The starting design was an 87-residue helical minibinder modelled against the protein component of ribonuclease P from an Armatimonadota bacterium.

Target sequence: MLPKPNRLARRRDFAAVYGRKKSWANPLLVLHVRWYAKESADAETRRFGFSVSKKVGKAHDRNGVKRRLRELCRLVGNPSDTEAWRQGFDAVFVARSESVRSTYAELENAARELGRRAGVLRATDTASGVSDKSGKETETGS

Starting binder sequence: NGVSRSEARRMARSVANMLPSILPEVPAETAIRFAREAMRLYEENGGERVTREEFKEIMREAAREILAEYFEDDDMVDMLAELAVNN

Here is the predicted structure of the unmutated complex.
Amino acid sequence: MLPKPNRLARRRDFAAVYGRKKSWANPLLVLHVRWYAKESADAETRRFGFSVSKKVGKAHDRNGVKRRLRELCRLVGNPSDTEAWRQGFDAVFVARSESVRSTYAELENAARELGRRAGVLRATDTASGVSDKSGKETETGS
Amino acid sequence: NGVSRSEARRMARSVANMLPSILPEVPAETAIRFAREAMRLYEENGGERVTREEFKEIMREAAREILAEYFEDDDMVDMLAELAVNN
């Protein structure tokens, strides 16, 4: 879900994520993550920002890829989903040039793969067992 | 007053080392391109007469040119260049 409170918009917020220097990549995407402090008042929230490499192509193509990324991030964690985003982080997805040729399913699989590696994607309560640890975790469901 | 050549090289190397963590697609040559350009401009602008603040501006501009190859948004490019220089 990406209502406006869950979307990175300010330049300084993007800078904070990039400055953390914690990222994971696959052929389609790069994911940058900044976990909030454990005591943060924002521990119950999360925000996503999106960027697209100019190597993807023209503005139309870049906007199309960015739109698909926003949508897949919004839809993860619906009631039937076996995975959901954790809380307590800011993240930026960067689309690499190959993403322009990807299907929606391929892009979604790429995003989930990085989310699992970064520890920001968890199995849902209906399907969950022992969660993988990757620093700060939250057990709260949606 | 000014930044010695050896200190300028150290500053440029520090910024160049930030670039791989920022760029979506990075050959190592990109970081080398940055450092080479920063030092070229240092020498063109007076070498050891260049102040630290002037050299930070030189490096921000050199980083901006590289980042603009990968990021469409000029505000993002400016922000990332500033991040790299002030690491």

All structures and binding effects described here were predicted computationally, and none was measured in an experiment.

Binder helix 4 lay against the target helix bearing Arg11, Phe14, Ala15 and Tyr18, while helix 1 touched the target's Tyr18 and Lys21. The loop after helix 1 reached target Ser53, Val94, Arg96 and Ser97. The end of helix 3 and the following loop met the target's basic Lys54, Lys55 and Arg62.

In trial 1, E69D and Y70T were predicted to destabilize the complex greatly, and no reliable pose emerged. In binder helix 3, Glu69 had grazed target Lys54 and Lys55, while Tyr70 had packed on Lys55 and shared a backbone hydrogen bond with Lys54. Shorter side chains may have covered these lysines poorly.

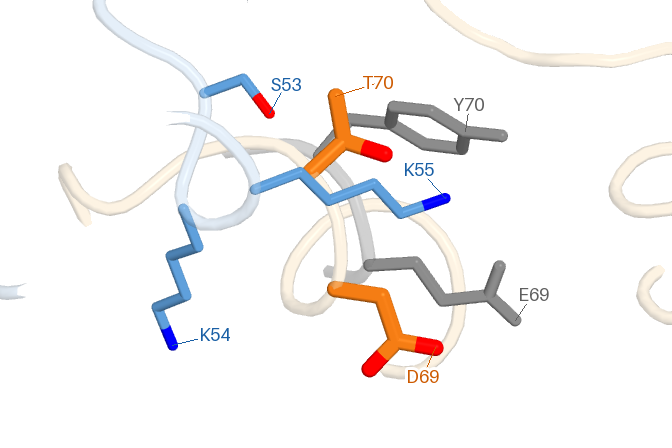
Y70T and E69D beside target Ser53, Lys54 and Lys55, with old side chains in gray, new ones in orange and target residues in blue. Here and below, any dashes link polar atoms that lie close in one sampled model; some don't hold up in repeat predictions, and the text doesn't count them.

Trial 2 combined M18Q, A68P and D78E, which were predicted to stabilize the complex and gave the current lead. Binder Gln18 retained methionine's packing on target Lys21, and Pro68 kept the backbone hydrogen bond to Lys54. In helix 4, the longer Glu78 packed against target Arg11, which aspartate had only grazed. Binder Ser14 and Ser21 gained hydrogen bonds to Lys21 and His32, although the loop after helix 1 lost some contacts. No single mutation could be credited.

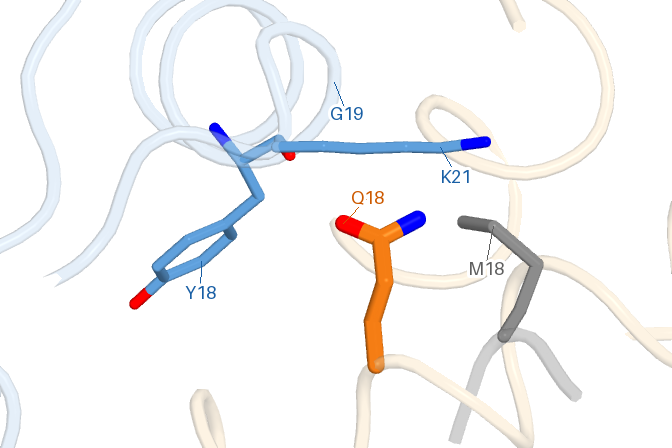
M18Q near target Tyr18, Gly19 and Lys21.

For E69A with E82D, in trial 3, the prediction was strong destabilization, without a dependable pose. In the current lead, Glu69 formed a salt bridge with target Lys55, and Glu82 in helix 4 packed on target Arg12 and Ala15. Alanine removed a charge and aspartate shortened a side chain, and either could have been costly.

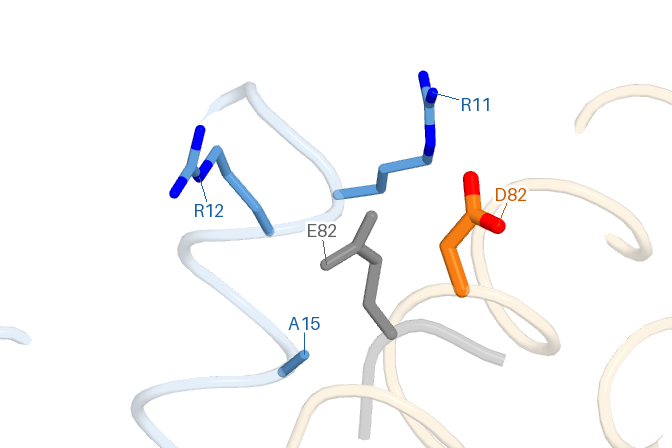
E82D, overlaid on the earlier pose, with target Arg11, Arg12 and Ala15.

Trial 4 exchanged neighboring residues through E69Y and Y70E and was predicted to destabilize the complex severely. The binder could not be placed with confidence. Its composition was unchanged, suggesting that target Lys55 favored a particular arrangement, with the acid at 69 and the ring at 70.

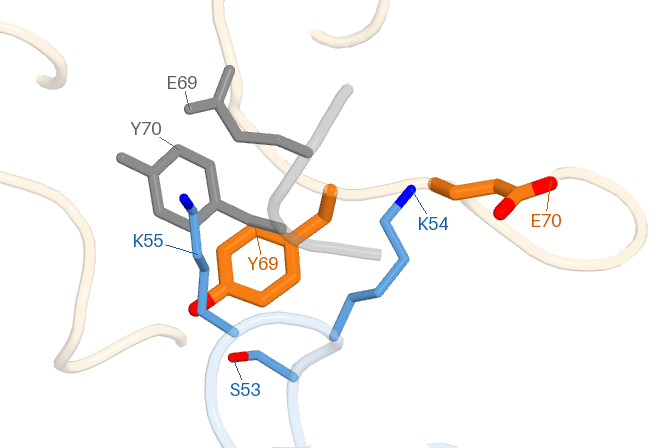
Y70E and E69Y, superimposed on the earlier pose, near target Ser53, Lys54 and Lys55.

P68A and E69G, in trial 5, were also predicted to be strongly destabilizing. Ala68 still hydrogen-bonded to target Lys54 through its backbone, but Gly69 could not replace the salt bridge to Lys55. The binder shifted, gaining helix 4 contacts with target Phe14 and Tyr18 while losing hydrogen bonds to Lys21 and His32. Greater backbone flexibility may have compounded the loss of charge.

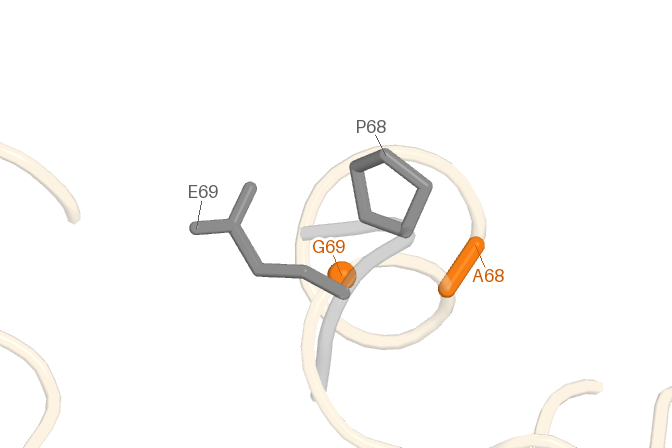
E69G and P68A, with the old binder laid onto the new pose and no target residue near enough to draw.

In trial 6, a large predicted destabilization followed E25W and E69Y, and the pose was unresolved. Glu25, in the loop after binder helix 1, had packed on target Lys55 and hydrogen-bonded to the Ser97 backbone. Both mutations put bulky, uncharged rings where acids had flanked that lysine, probably a poor match for this polar site.

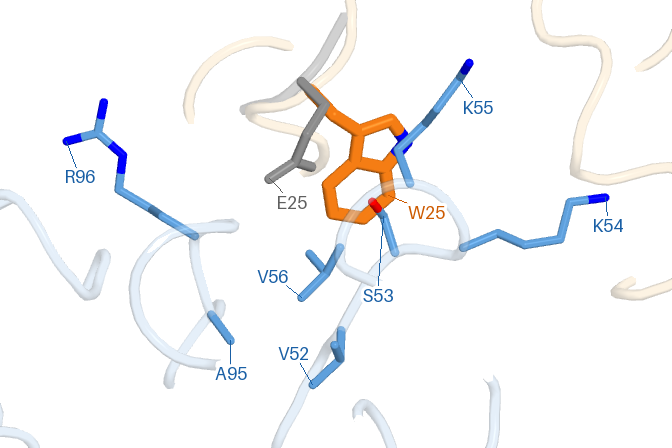
E25W, placed on the earlier pose, among target Ser53, Lys55, Ala95 and Arg96.

Trial 7 introduced F71L and D75E, which were predicted to stabilize the complex and were carried forward. Leu71, in the loop after helix 3, lost phenylalanine's backbone hydrogen bond to target Lys54, and Glu75 touched Arg11 as lightly as aspartate had. The gains lay elsewhere: binder Leu23 packed on target Ser53, the Tyr70 backbone hydrogen-bonded to Ser53, and Glu72 added a salt bridge to Lys66. The benefit may therefore have come indirectly, from a resettled loop.

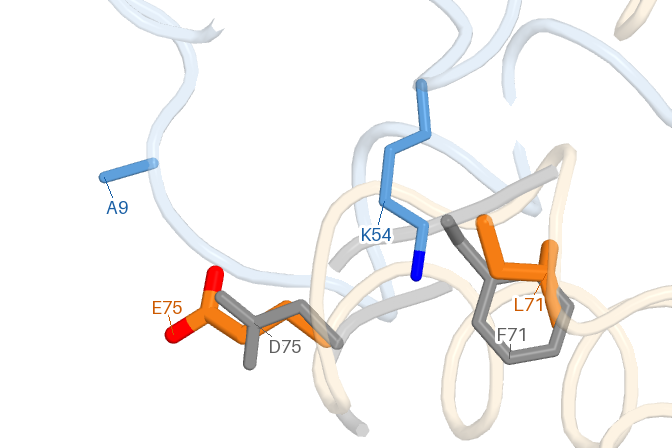
D75E and F71L with target Ala9 and Lys54.

S21N and E72L, in trial 8, were predicted to destabilize the complex markedly and yielded no credible pose. Binder Ser21 had bonded to target His32 through its backbone, which asparagine could in principle also do. Glu72 had formed salt bridges with target Arg62 and Lys66, which leucine could not, making E72L the likelier cause.

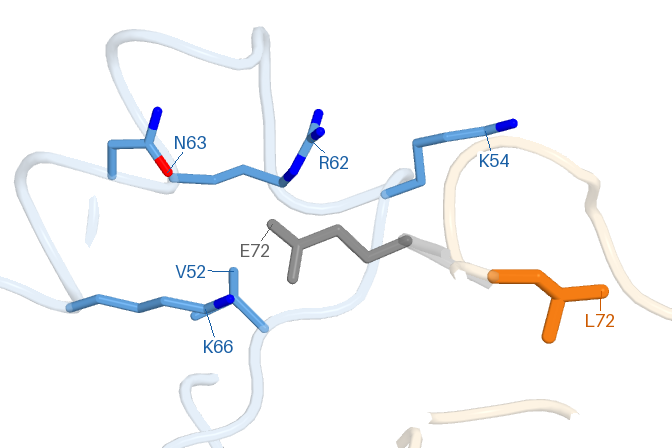
E72L, overlaid on the earlier pose, near target Lys54, Arg62 and Lys66.

Trial 9 paired E72K with E78M, and the complex was predicted to be far less stable. Lys72 packed on target Lys54 but lost its predecessor's salt bridges and brought a positive charge close to Lys66. Met78 kept the packing on target Arg11 without the charge pairing. A new salt bridge from binder Glu75 to Arg11 apparently did not compensate.

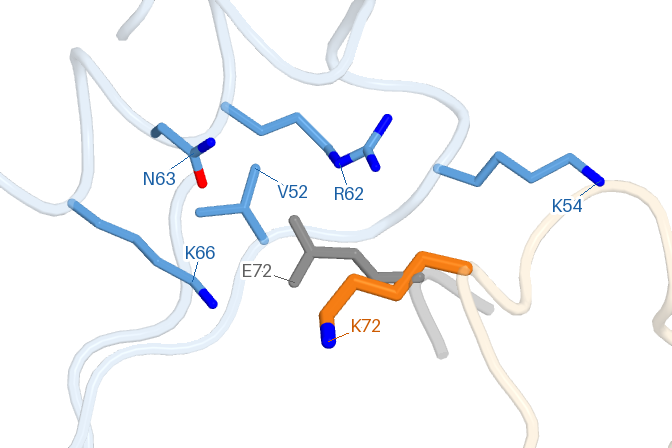
E72K beside target Lys54, Arg62 and Lys66.

In trial 10, I22V and E72N were predicted to destabilize the complex, plainly though less severely. Val22 in helix 1 still packed on target Tyr18. Asn72 hydrogen-bonded to target Arg62 and the backbone of Val52 and Lys54, but the salt bridges disappeared, as did binder Met79's packing on Phe14. A neutral amide seemed only a partial substitute for the carboxylate.

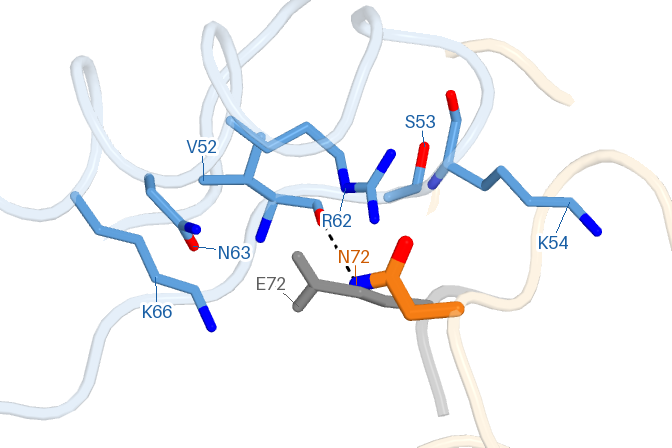
E72N with target Val52, Ser53, Lys54, Arg62 and Lys66.

Together, E25L, Y70D and E72L were predicted to destabilize the complex heavily in trial 11. The binder adopted a different pose, with Leu25 on target Ala25 and Arg96, Asp70 at Arg96 and Ser97, and Leu72 merely brushing Ser53. Losing the original contacts from Ser53 to Lys55 and the salt bridges to Arg62 and Lys66 probably left too little to hold the earlier orientation.

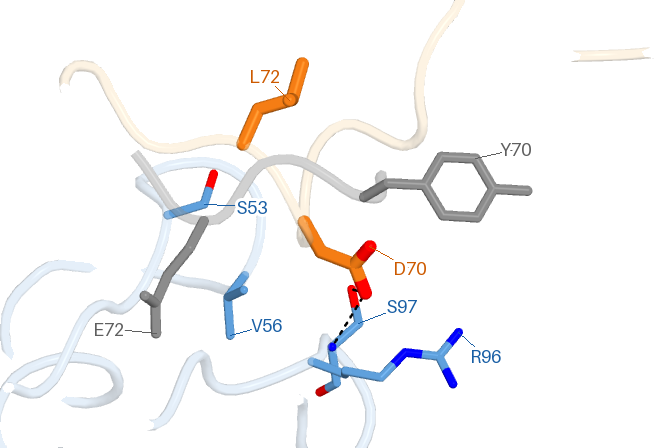
Y70D and E72L, with the old binder laid onto the new pose, near target Ser53, Val56, Arg96 and Ser97.

Trial 12, E25R with M79G, gave a large predicted destabilization and no trustworthy pose. Glu25 had hydrogen-bonded to target Ser53 and Ser97, and arginine there would have brought positive charge near Lys55. Glycine removed the side chain that had packed on target Phe14, Ala15 and Tyr18, and may also have weakened helix 4.

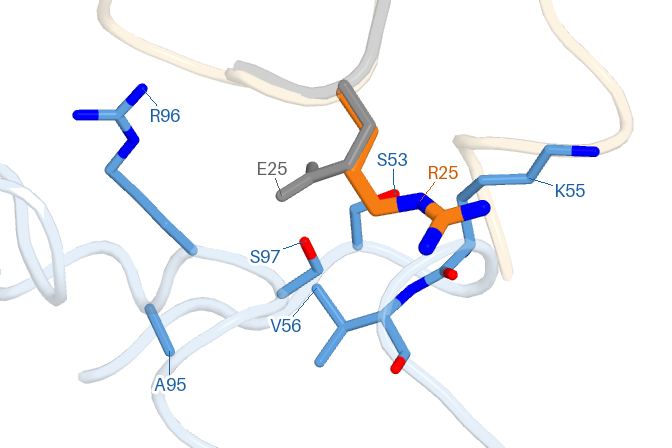
E25R, superimposed on the earlier pose, near target Ser53, Lys55, Arg96 and Ser97.

E72D and M79F, in trial 13, were predicted to destabilize the complex sharply, leaving the placement uncertain. Although charge and hydrophobicity were conserved, aspartate may have fallen short of target Arg62 and Lys66, or the rigid phenyl ring may have fitted Phe14, Ala15 and Tyr18 less well than flexible methionine.

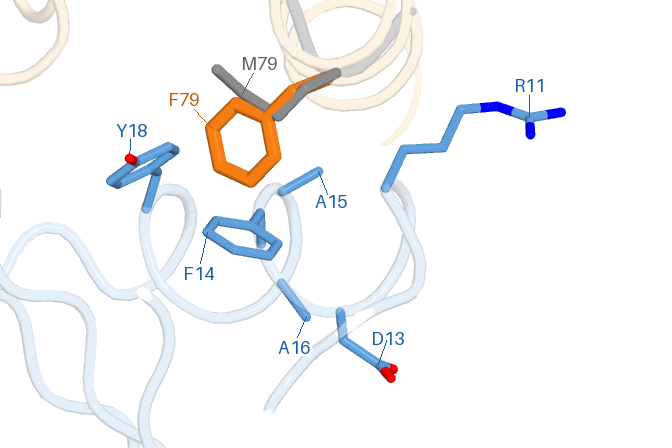
M79F, placed on the earlier pose, against target Phe14, Ala15 and Tyr18.

In trial 14, S21H and N45R were predicted to stabilize the complex, and this variant became the current lead. His21 kept serine's backbone hydrogen bond to target His32, and position 45 in helix 2 made no persistent target contact before or after. The contacts did not explain the improvement.

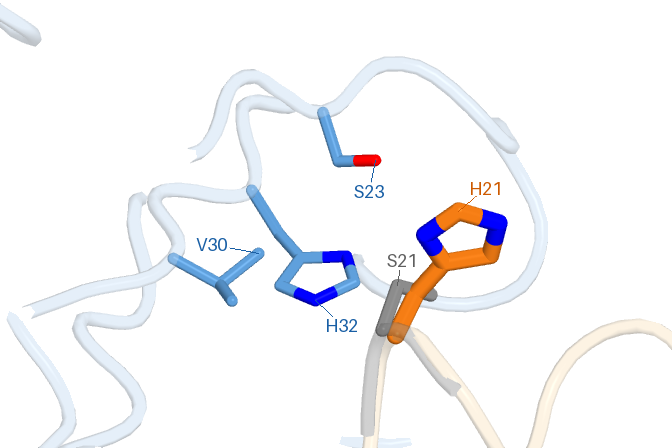
S21H near target Ser23, Val30 and His32.

Trial 15, A62V with E75D, was predicted to leave stability essentially unchanged and was not retained. Binder position 62, in helix 3, had no stable target contact in either form, while Asp75 packed on the Arg11 that glutamate had grazed. Binder Glu72 traded its contacts with target Arg62 for packing on Val52, suggesting that this particular salt bridge was not indispensable.

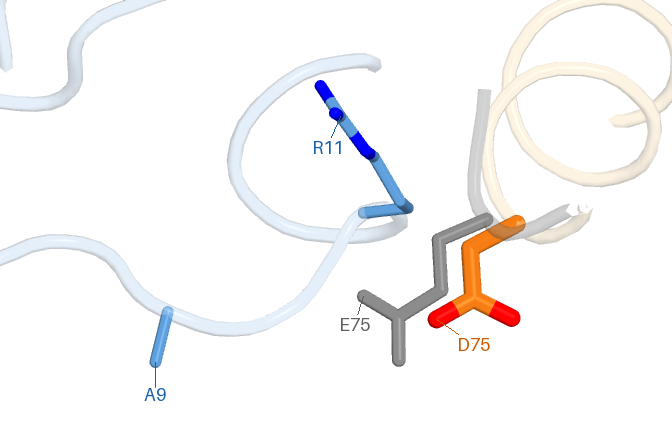
E75D with target Ala9 and Arg11.

With I22F, E72R and E82K, trial 16 was predicted to destabilize the complex greatly, and no convincing pose was found. Glu72 had paired with target Arg62 and Lys66, and Glu82 with Arg12, so both charge reversals probably replaced attraction with repulsion. Phe22 also added bulk where isoleucine had packed on target Tyr18.

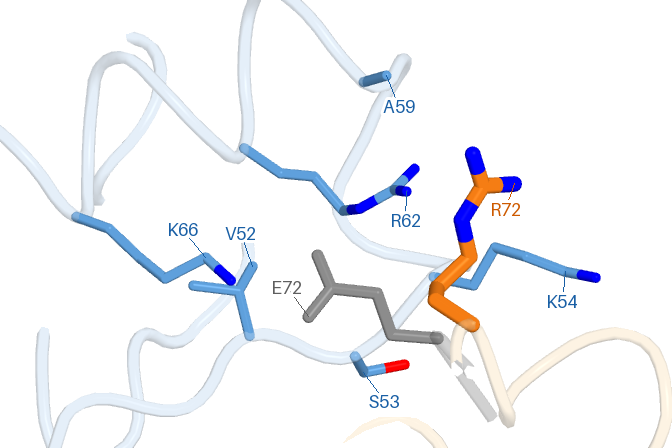
E72R, overlaid on the earlier pose, near target Lys54, Arg62 and Lys66.

The best design overall came from trial 14 and carried M18Q, S21H, N45R, A68P, F71L, D75E and D78E. Its complex was predicted to be far more stable than the starting one, with a confidently modelled interface.

Final binder sequence: NGVSRSEARRMARSVANQLPHILPEVPAETAIRFAREAMRLYEERGGERVTREEFKEIMREAAREILPEYLEDDEMVEMLAELAVNN

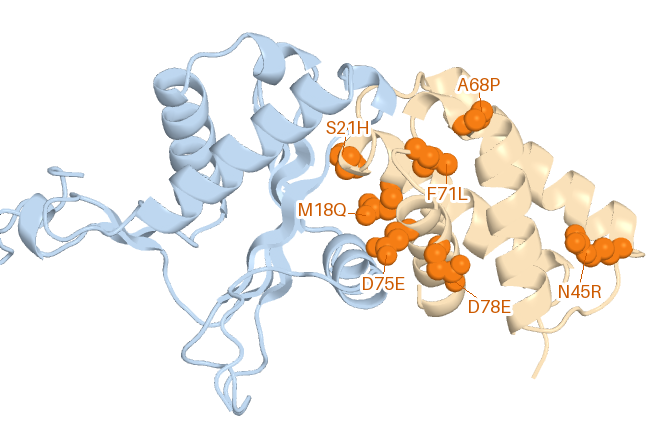
The final complex, with the target in pale blue, the binder in pale orange and side chains that differ from the start as orange spheres.

Because mutations were always combined, the preferences at individual positions remained inferences. The predictions favored long acidic side chains facing this basic target: binder Glu69 at Lys55, Glu72 at Arg62 and Lys66, Glu78 at Arg11, Glu82 at Arg12, and Glu25 at Ser53, Lys55 and Ser97. They also favored aliphatic packing from binder Ile22, Met79 and Leu83 on the target's Phe14, Ala15 and Tyr18 patch, with Leu23 on Ser53 and Pro24 on Val94 and Arg96. Binder Tyr70 supplied a ring against Lys55, and backbone hydrogen bonds from positions 21, 68 and 70 engaged target His32, Ser53 and Lys54. The predictions disfavored variants that neutralized, reversed or shortened those glutamates, replaced Tyr70, or substituted glycine or phenylalanine for Met79.